The target is an IclR family transcriptional regulator from Micrococcales.

Target sequence: MRSDDGRSVLSRVVGILRSFGEGNEDLSASEISRMAGLPMSTCHRILAALVEQGLLEKGAEGRYHVGLVLWEVASHAPRSVGVQRLALPFMHDLSEITHYPVHLAVREGLESVFIERLAPTDSPFERPRVGSRYPLHVTSVGLILLAHAPASVQNDFLAGSLRTYTPLTETDPVRLRKKLAEIRTQGFAVSDRQVVLDAISVAAPIRDWTGAVVAAISVNTPLGRLREKSAAHAVQTAALGITRSWQRSRSTDF

Starting binder: MESSLKDKIREEVDKLFQSNDDDGDDNEEELRRFLRDNSDELKRLRAETDDDDFNFVMFIARRFV

Structure prediction before any mutation:
Amino acid sequence: MRSDDGRSVLSRVVGILRSFGEGNEDLSASEISRMAGLPMSTCHRILAALVEQGLLEKGAEGRYHVGLVLWEVASHAPRSVGVQRLALPFMHDLSEITHYPVHLAVREGLESVFIERLAPTDSPFERPRVGSRYPLHVTSVGLILLAHAPASVQNDFLAGSLRTYTPLTETDPVRLRKKLAEIRTQGFAVSDRQVVLDAISVAAPIRDWTGAVVAAISVNTPLGRLREKSAAHAVQTAALGITRSWQRSRSTDF
Amino acid sequence: MESSLKDKIREEVDKLFQSNDDDGDDNEEELRRFLRDNSDELKRLRAETDDDDFNFVMFIARRFV
């Protein structure tokens, strides 16, 4: 069934939902119409249906935000590899003992997706948040995931446009390939001011029962406060513990 | 003294994460034994210091003891 603008109803709904995000948590109908590329009459009709279904909620001044039904549905999504549940005790201990943010990420296509974050309440770092996506070359978890990805994924990513975030962001595919080889040998990755100029992160791979890298764990710190070698050993220790927990859990019951 | 113990822990952890897989189980058992033999000194050092490098080392020690 075609819409009056050539898109399916489902495609238009997804476009509206994707308008919401960091910095755009509360939007008017006119803002959504502009962001989703929908006429105002179409946008109002779909917004009313989304509110009726609880996927959006209408707040003050006729503005919209994501509804609790959508949150409830998403909160029941399987954390599909089970890695998040197994990782949490290790992430908690690492963050509590070091007082720095710890992140867990997986690869989806050509991006890293941050699926868990633990940080002290007084942490000066607010990012990455759960649900954030980054290109694989700019975060330490992304570099781990890229270094262990299939060759076709590495080739596709490196042949594409490599986004710059800071003057220090590495965007030369030849140098990145050398870095990926070094990462595979040494067992950890460092992202030195690749996204912001006052942060360093260190990451290590988490493996499933087959030995495949399925996630990465990292610790972040301000520039000049982290000894790279000790941080690398710590995240490698955490990653090993999570890997061993995953291997035991899967090998006994499946 | 305390820097010596930190350095020894780093050395034992370095052995664990070297690229030679043949020695991995032996190196881990050596690290566990070293941490057990020095557990009281580690507790005293944790109470006396608050630097980031030692916090990473203490996390590692906790996971192997």

Every structure and outcome here is a computer prediction, with nothing measured in a lab.

## Mutant 1

The binder's Glu28 forms a salt bridge with target Arg244, Phe56 nestles among target residues including Thr98, Leu226 and Ala234, and Phe64 touches target Thr237. What does E28Q/F56L/F64L do?

Prediction: The modelled interaction gets weaker, and no reliable pose emerges. Losing a charge and two aromatic rings could all contribute.

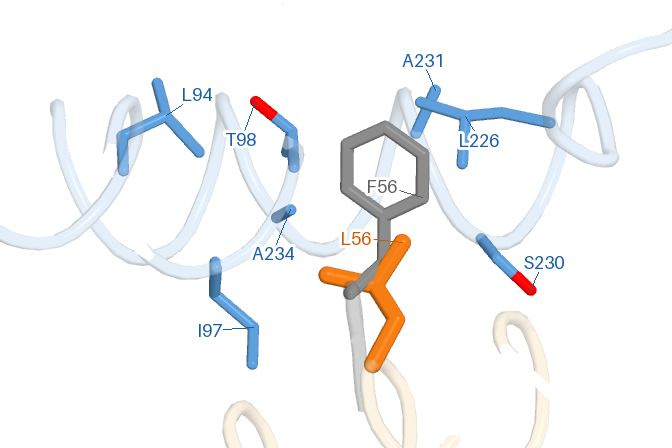
F56L near target Thr98, Leu226 and Ala234, with the old side chain gray, the new one orange and target residues blue. The close-ups each come from a single predicted structure, whose polar contacts are dashed; some don't hold up in repeat predictions, and the text doesn't count them.

## Mutant 2

Arg10, in the binder's first helix, sits near the target's similarly charged Arg227. How does R10F fare?

Prediction: It strengthens the modelled interaction and becomes the parent. Phe10 packs against target Ser230 and His233, probably replacing repulsion with useful contact.

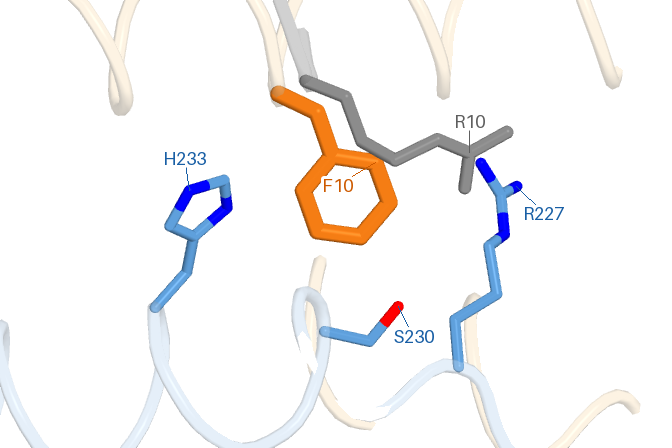
R10F with target Arg227, Ser230 and His233.

## Mutant 3

Phe59, in the binder's third helix, fills a largely nonpolar patch including target Leu94, Ile97 and Ala238. What follows from F59Y?

Prediction: The modelled interaction gets much weaker. This parent may accommodate the added hydroxyl poorly, but there is no dependable pose to show why.

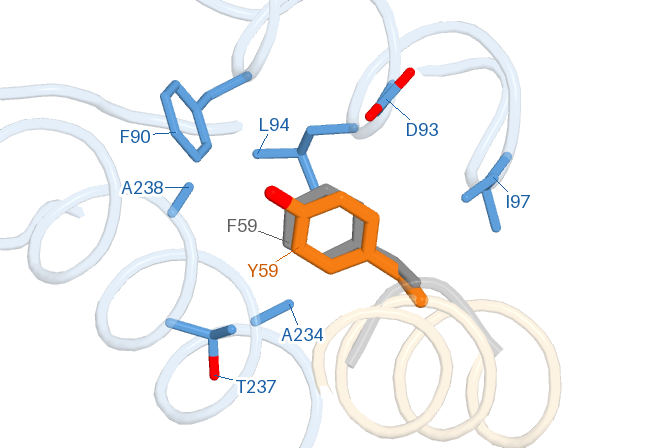
F59Y with target Leu94, Ile97 and Ala238.

## Mutant 4

The binder's Val13 rests on target His233, and Phe59 on the patch around target Leu94. What about V13A/F59E?

Prediction: A far weaker modelled interaction results, with no trustworthy pose. Burying glutamate's charge among nonpolar groups is a plausible cause, though V13A is not tested separately.

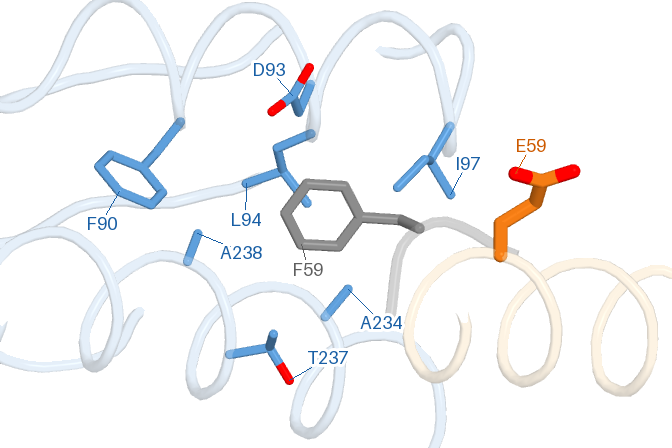
F59E with target Asp93, Leu94 and Ile97.

## Mutant 5

Asn55, in the binder's third helix, only grazes target Ile97, Thr98 and His99. Does N55K matter?

Prediction: The modelled interaction is essentially unchanged, so the parent stays. Lys55 leans on Thr98, apparently too peripheral a contact to count.

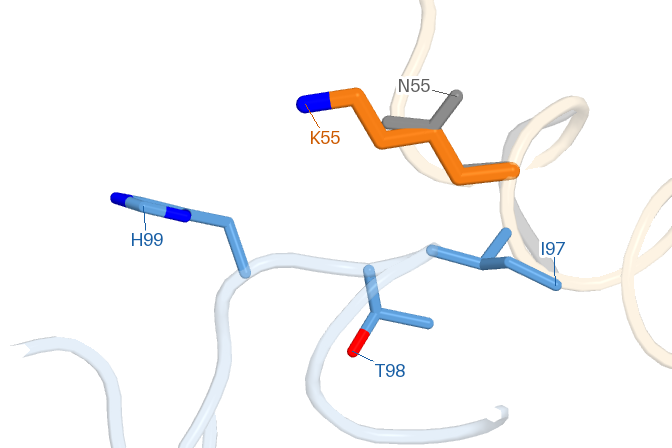
N55K with target Ile97, Thr98 and His99.

## Mutant 6

The binder's Asp14 pairs with target Lys229 and hydrogen-bonds to His233. Its Arg63 lies against target Phe90 and Thr237 and pairs with Asp93. What does D14E/R63Y do?

Prediction: The modelled interaction gets stronger, making this the parent. Glu14 keeps its salt bridge and packs on His233. Tyr63 gives up Asp93 but retains Phe90 and Thr237, reaches target Gly241 and hydrogen-bonds to target Arg244. Either mutation could supply the gain.

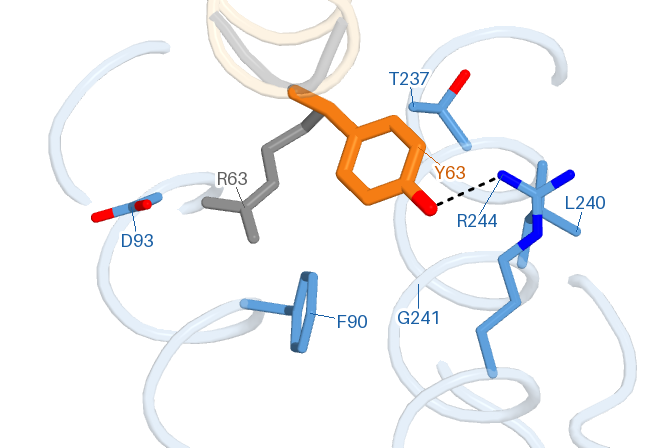
R63Y with target Phe90, Thr237, Gly241 and Arg244.

## Mutant 7

The binder's Phe59 covers target Leu94 and Ile97, while Phe64 meets target Thr237 and Leu240. How does F59L/F64M compare?

Prediction: It greatly weakens the modelled interaction, leaving the pose uncertain. Both replacements are hydrophobic, so ring size or shape may matter at one or both sites.

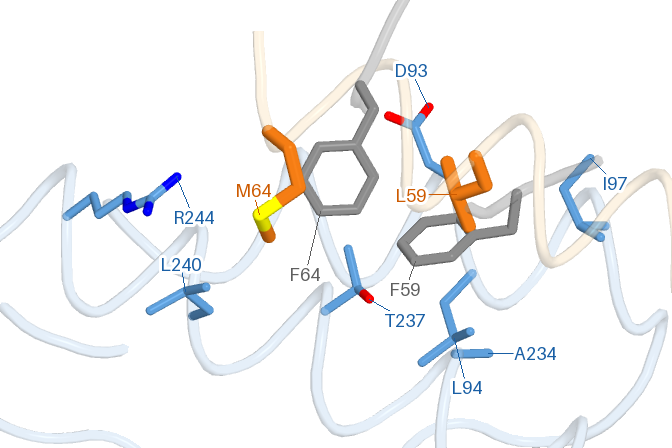
F59L/F64M with target Leu94, Ile97, Thr237 and Leu240.

## Mutant 8

The binder's Phe10 contacts target Ser230 and His233, and Phe56 contacts target Thr98, Ser230, Ala231 and Ala234. What happens with F10Y/F56Q?

Prediction: The modelled interaction weakens sharply, and no pose is convincing. Polar glutamine may fill Phe56's niche poorly, though Tyr10 could share the blame.

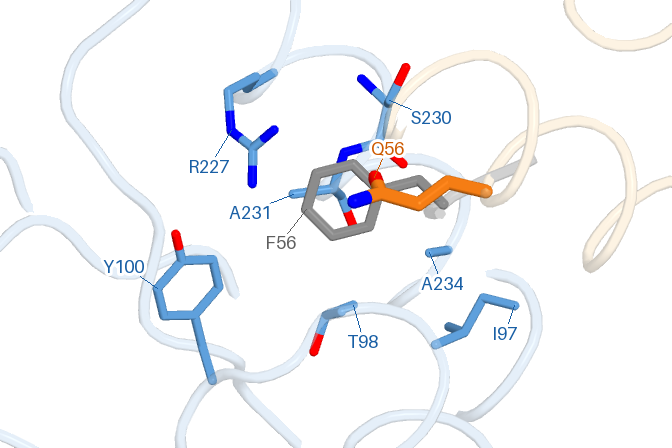
F56Q with target Thr98, Ser230, Ala231 and Ala234.

## Mutant 9

In the binder's third helix, Ile60 touches target His233 and Ala234, and Phe64 touches target Thr237 and Leu240. What does I60P/F64M bring?

Prediction: A weaker modelled interaction. Pro60 meets Thr237 instead, Met64 makes no lasting contact, and binder Phe56 loses Ala234. Proline may distort the helix, compounding the loss of a ring.

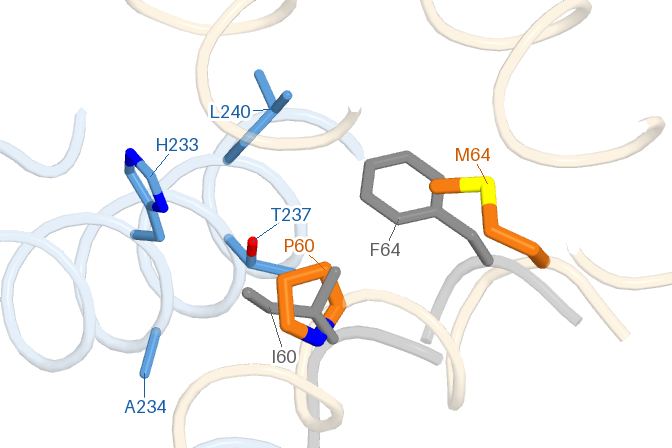
I60P/F64M with target His233, Ala234, Thr237 and Leu240.

## Mutant 10

The binder's Glu14 pairs with target Lys229, Tyr63 spans target Phe90 to Arg244, and Phe64 touches target Leu240. How does E14G/Y63H/F64Y fare?

Prediction: The modelled interaction becomes far weaker, without a reliable pose. Glycine removes a salt bridge and may loosen the helix, and histidine is shorter than tyrosine, but no single cause is isolated.

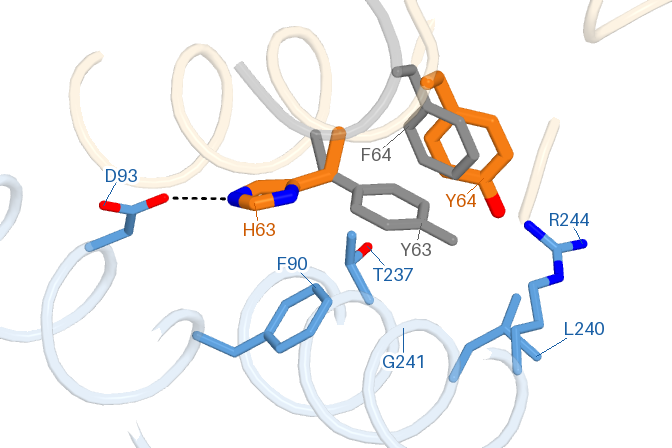
Y63H/F64Y with target Phe90, Thr237, Leu240 and Arg244.

## Mutant 11

The binder's Ile9 has no regular target contact, Val13 touches target His233, and Phe59 occupies the patch around target Leu94. What does I9V/V13A/F59Y do?

Prediction: The modelled interaction gets stronger, and this becomes the parent. Each new residue has the same target contacts as its predecessor, so these do not explain the gain. F59Y alone hurt an earlier parent. The smaller residues at 9 and 13, or the inherited D14E/R63Y, may let it fit.

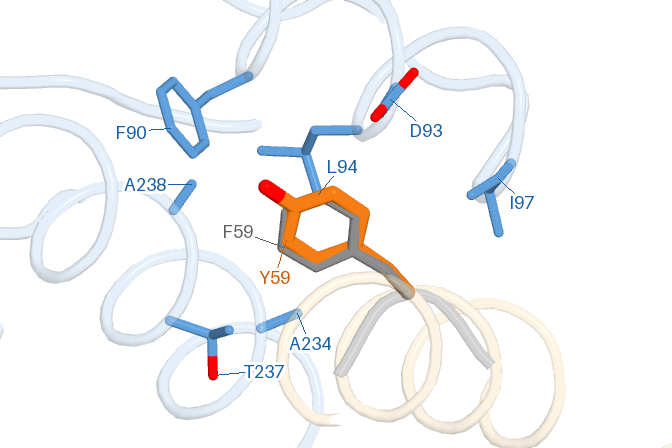
F59Y with target Asp93, Leu94, Ile97 and Ala238.

## Mutant 12

Neither Met1 at the binder's tip nor Asn27 in its second helix consistently touches the target. What follows from M1S/N27R?

Prediction: The modelled interaction holds about level, and the parent is kept. Both new residues also stay clear of the target, which likely explains it.

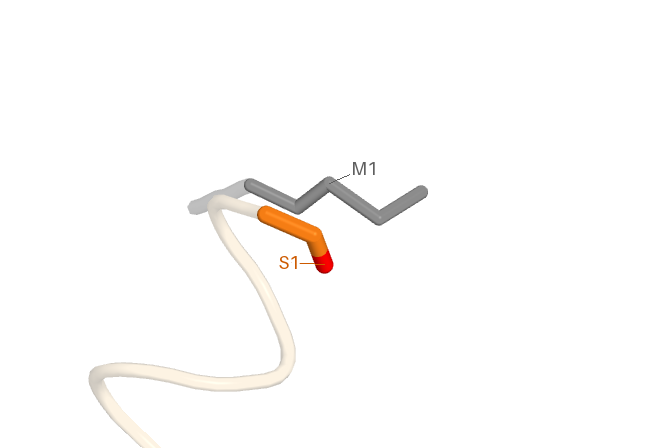
M1S, with no target residue close enough to draw.

## Mutant 13

The binder's Lys6 lies near target Arg227, Phe56 contacts target residues including Tyr100 and Leu226, and Phe64 meets target Thr237 and Leu240. What about K6Y/F56Y/F64Y?

Prediction: The modelled interaction gets much weaker. Tyr6 hydrogen-bonds to target Ser230, but Tyr56 loses Tyr100 and Leu226, Tyr64 only brushes its partners, and binder Asp7 loses its salt bridge to Arg227. The added hydroxyls may disrupt close packing.

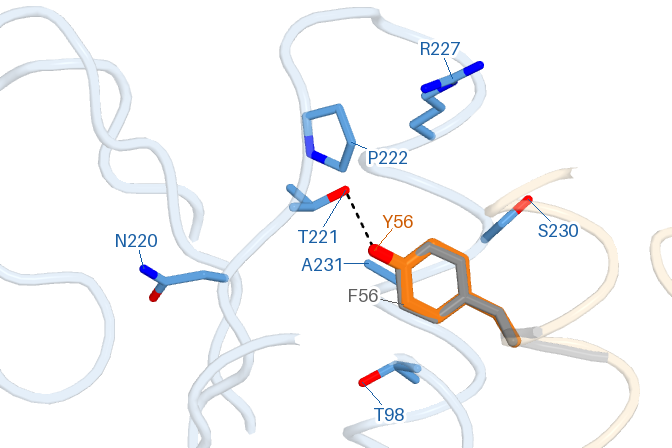
F56Y with target Thr98, Ser230 and Ala231.

## Mutant 14

The binder's Phe17 covers target Gln236, Thr237 and Leu240, while Glu28 and Arg62 pair with target Arg244 and Asp93, respectively. What does F17G/E28Q/R62G do?

Prediction: The modelled interaction suffers a large weakening, with no credible pose. A ring and both charges vanish together, and the glycines may destabilize their helices.

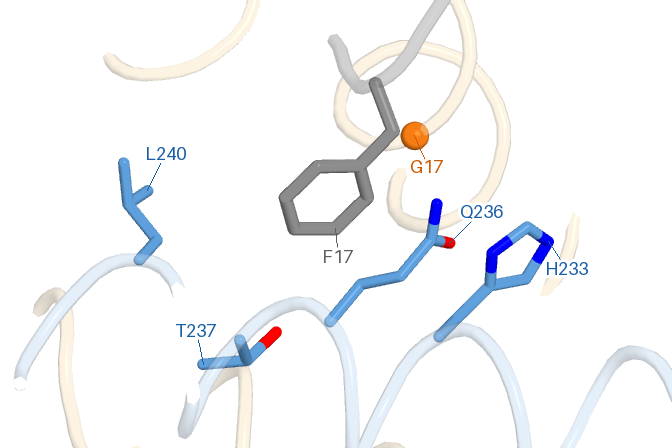
F17G, laid onto the parent's pose, with target Gln236, Thr237 and Leu240.

## Mutant 15

The binder's Asp7 and Glu28 form salt bridges with target Arg227 and Arg244, and Ala13 touches target His233. How does D7E/A13L/E28Y compare?

Prediction: Its modelled interaction is far weaker. Both bridges disappear, although Tyr28 packs on Arg244. Leu13 merely skims target Thr237 and Leu240, and binder Asp52 loses target Tyr100. The binder appears to shift, perhaps pushed by leucine's bulk.

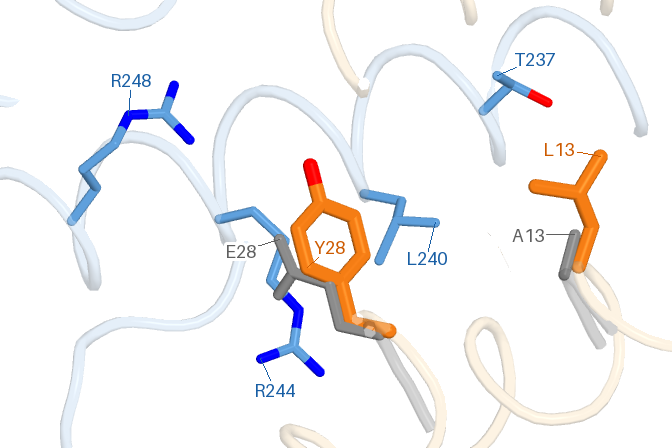
E28Y/A13L, with the parent laid onto the new pose, near target Thr237, Leu240 and Arg244.

## Mutant 16

The binder's Tyr63 packs against target Phe90, Thr237 and Gly241 and hydrogen-bonds to Arg244. What happens with Y63L?

Prediction: This one mutation makes the modelled interaction much weaker. Leu63 keeps Phe90 and Thr237 but misses Gly241 and Arg244, suggesting that tyrosine's reach and hydroxyl matter.

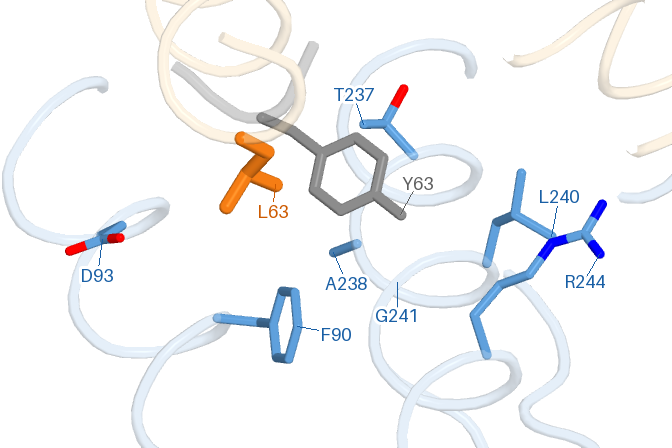
Y63L with target Phe90, Thr237, Gly241 and Arg244.

## Mutant 17

The binder's Asn20, in a loop, and Leu42, in the second helix, have no steady target partners. Does N20D/L42F matter?

Prediction: The modelled interaction barely changes, and the parent stays. Binder Arg62 loses its packing on target Asp93, but neither new residue engages the target, probably limiting the effect.

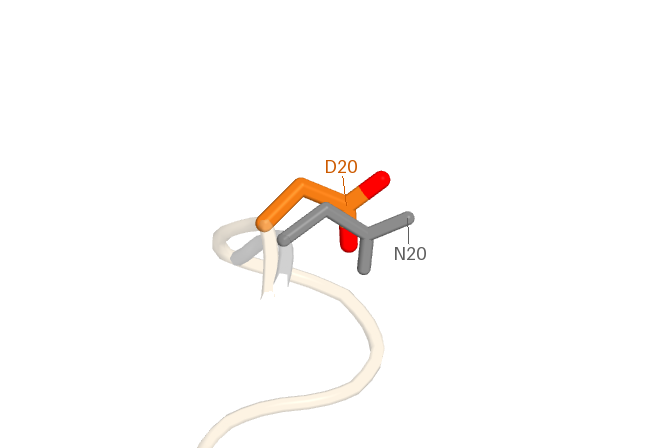
N20D, with no target residue close enough to draw.

## What the target wants

The best design is mutant 11, carrying I9V/R10F/V13A/D14E/F59Y/R63Y, with a modelled interaction far stronger than the starting binder's.

Final binder: MESSLKDKVFEEAEKLFQSNDDDGDDNEEELRRFLRDNSDELKRLRAETDDDDFNFVMYIARYFV

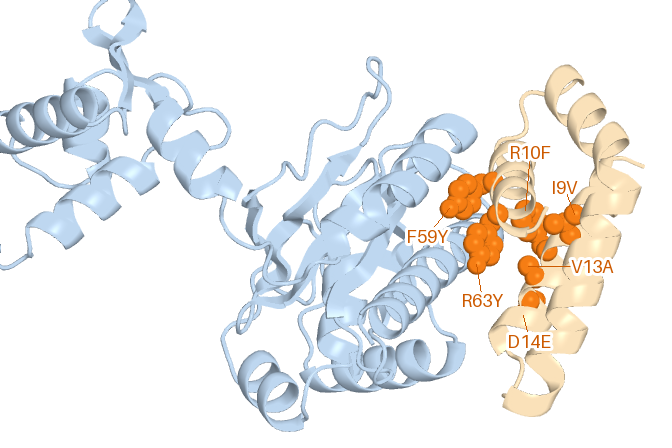
The final complex, target pale blue and binder pale orange, with side chains that differ from the start as orange spheres.

The predictions favor aromatic side chains on the binder's first and third helices. The clearest cases are Phe10 against target Ser230 and His233, and Tyr63 reaching from target Phe90 to Arg244. Binder position 59 seems to need a ring over target Leu94 and Ile97, with tyrosine suiting only some backgrounds. Keeping binder Phe17, Phe56, Ile60 and Phe64, and a small residue at 13, is also favored, though that evidence comes from combined mutations.

Around this core, the preferred models place binder acids at 7, 14 and 28 opposite target Arg227, Lys229 and Arg244, and binder Arg62 opposite target Asp93. The predictions argue against a positive charge at binder position 10, shrinking the core rings, burying a charge, or putting proline or glycine in the contacting helices. Mutations confined to the rim or to sites away from the target make little predicted difference.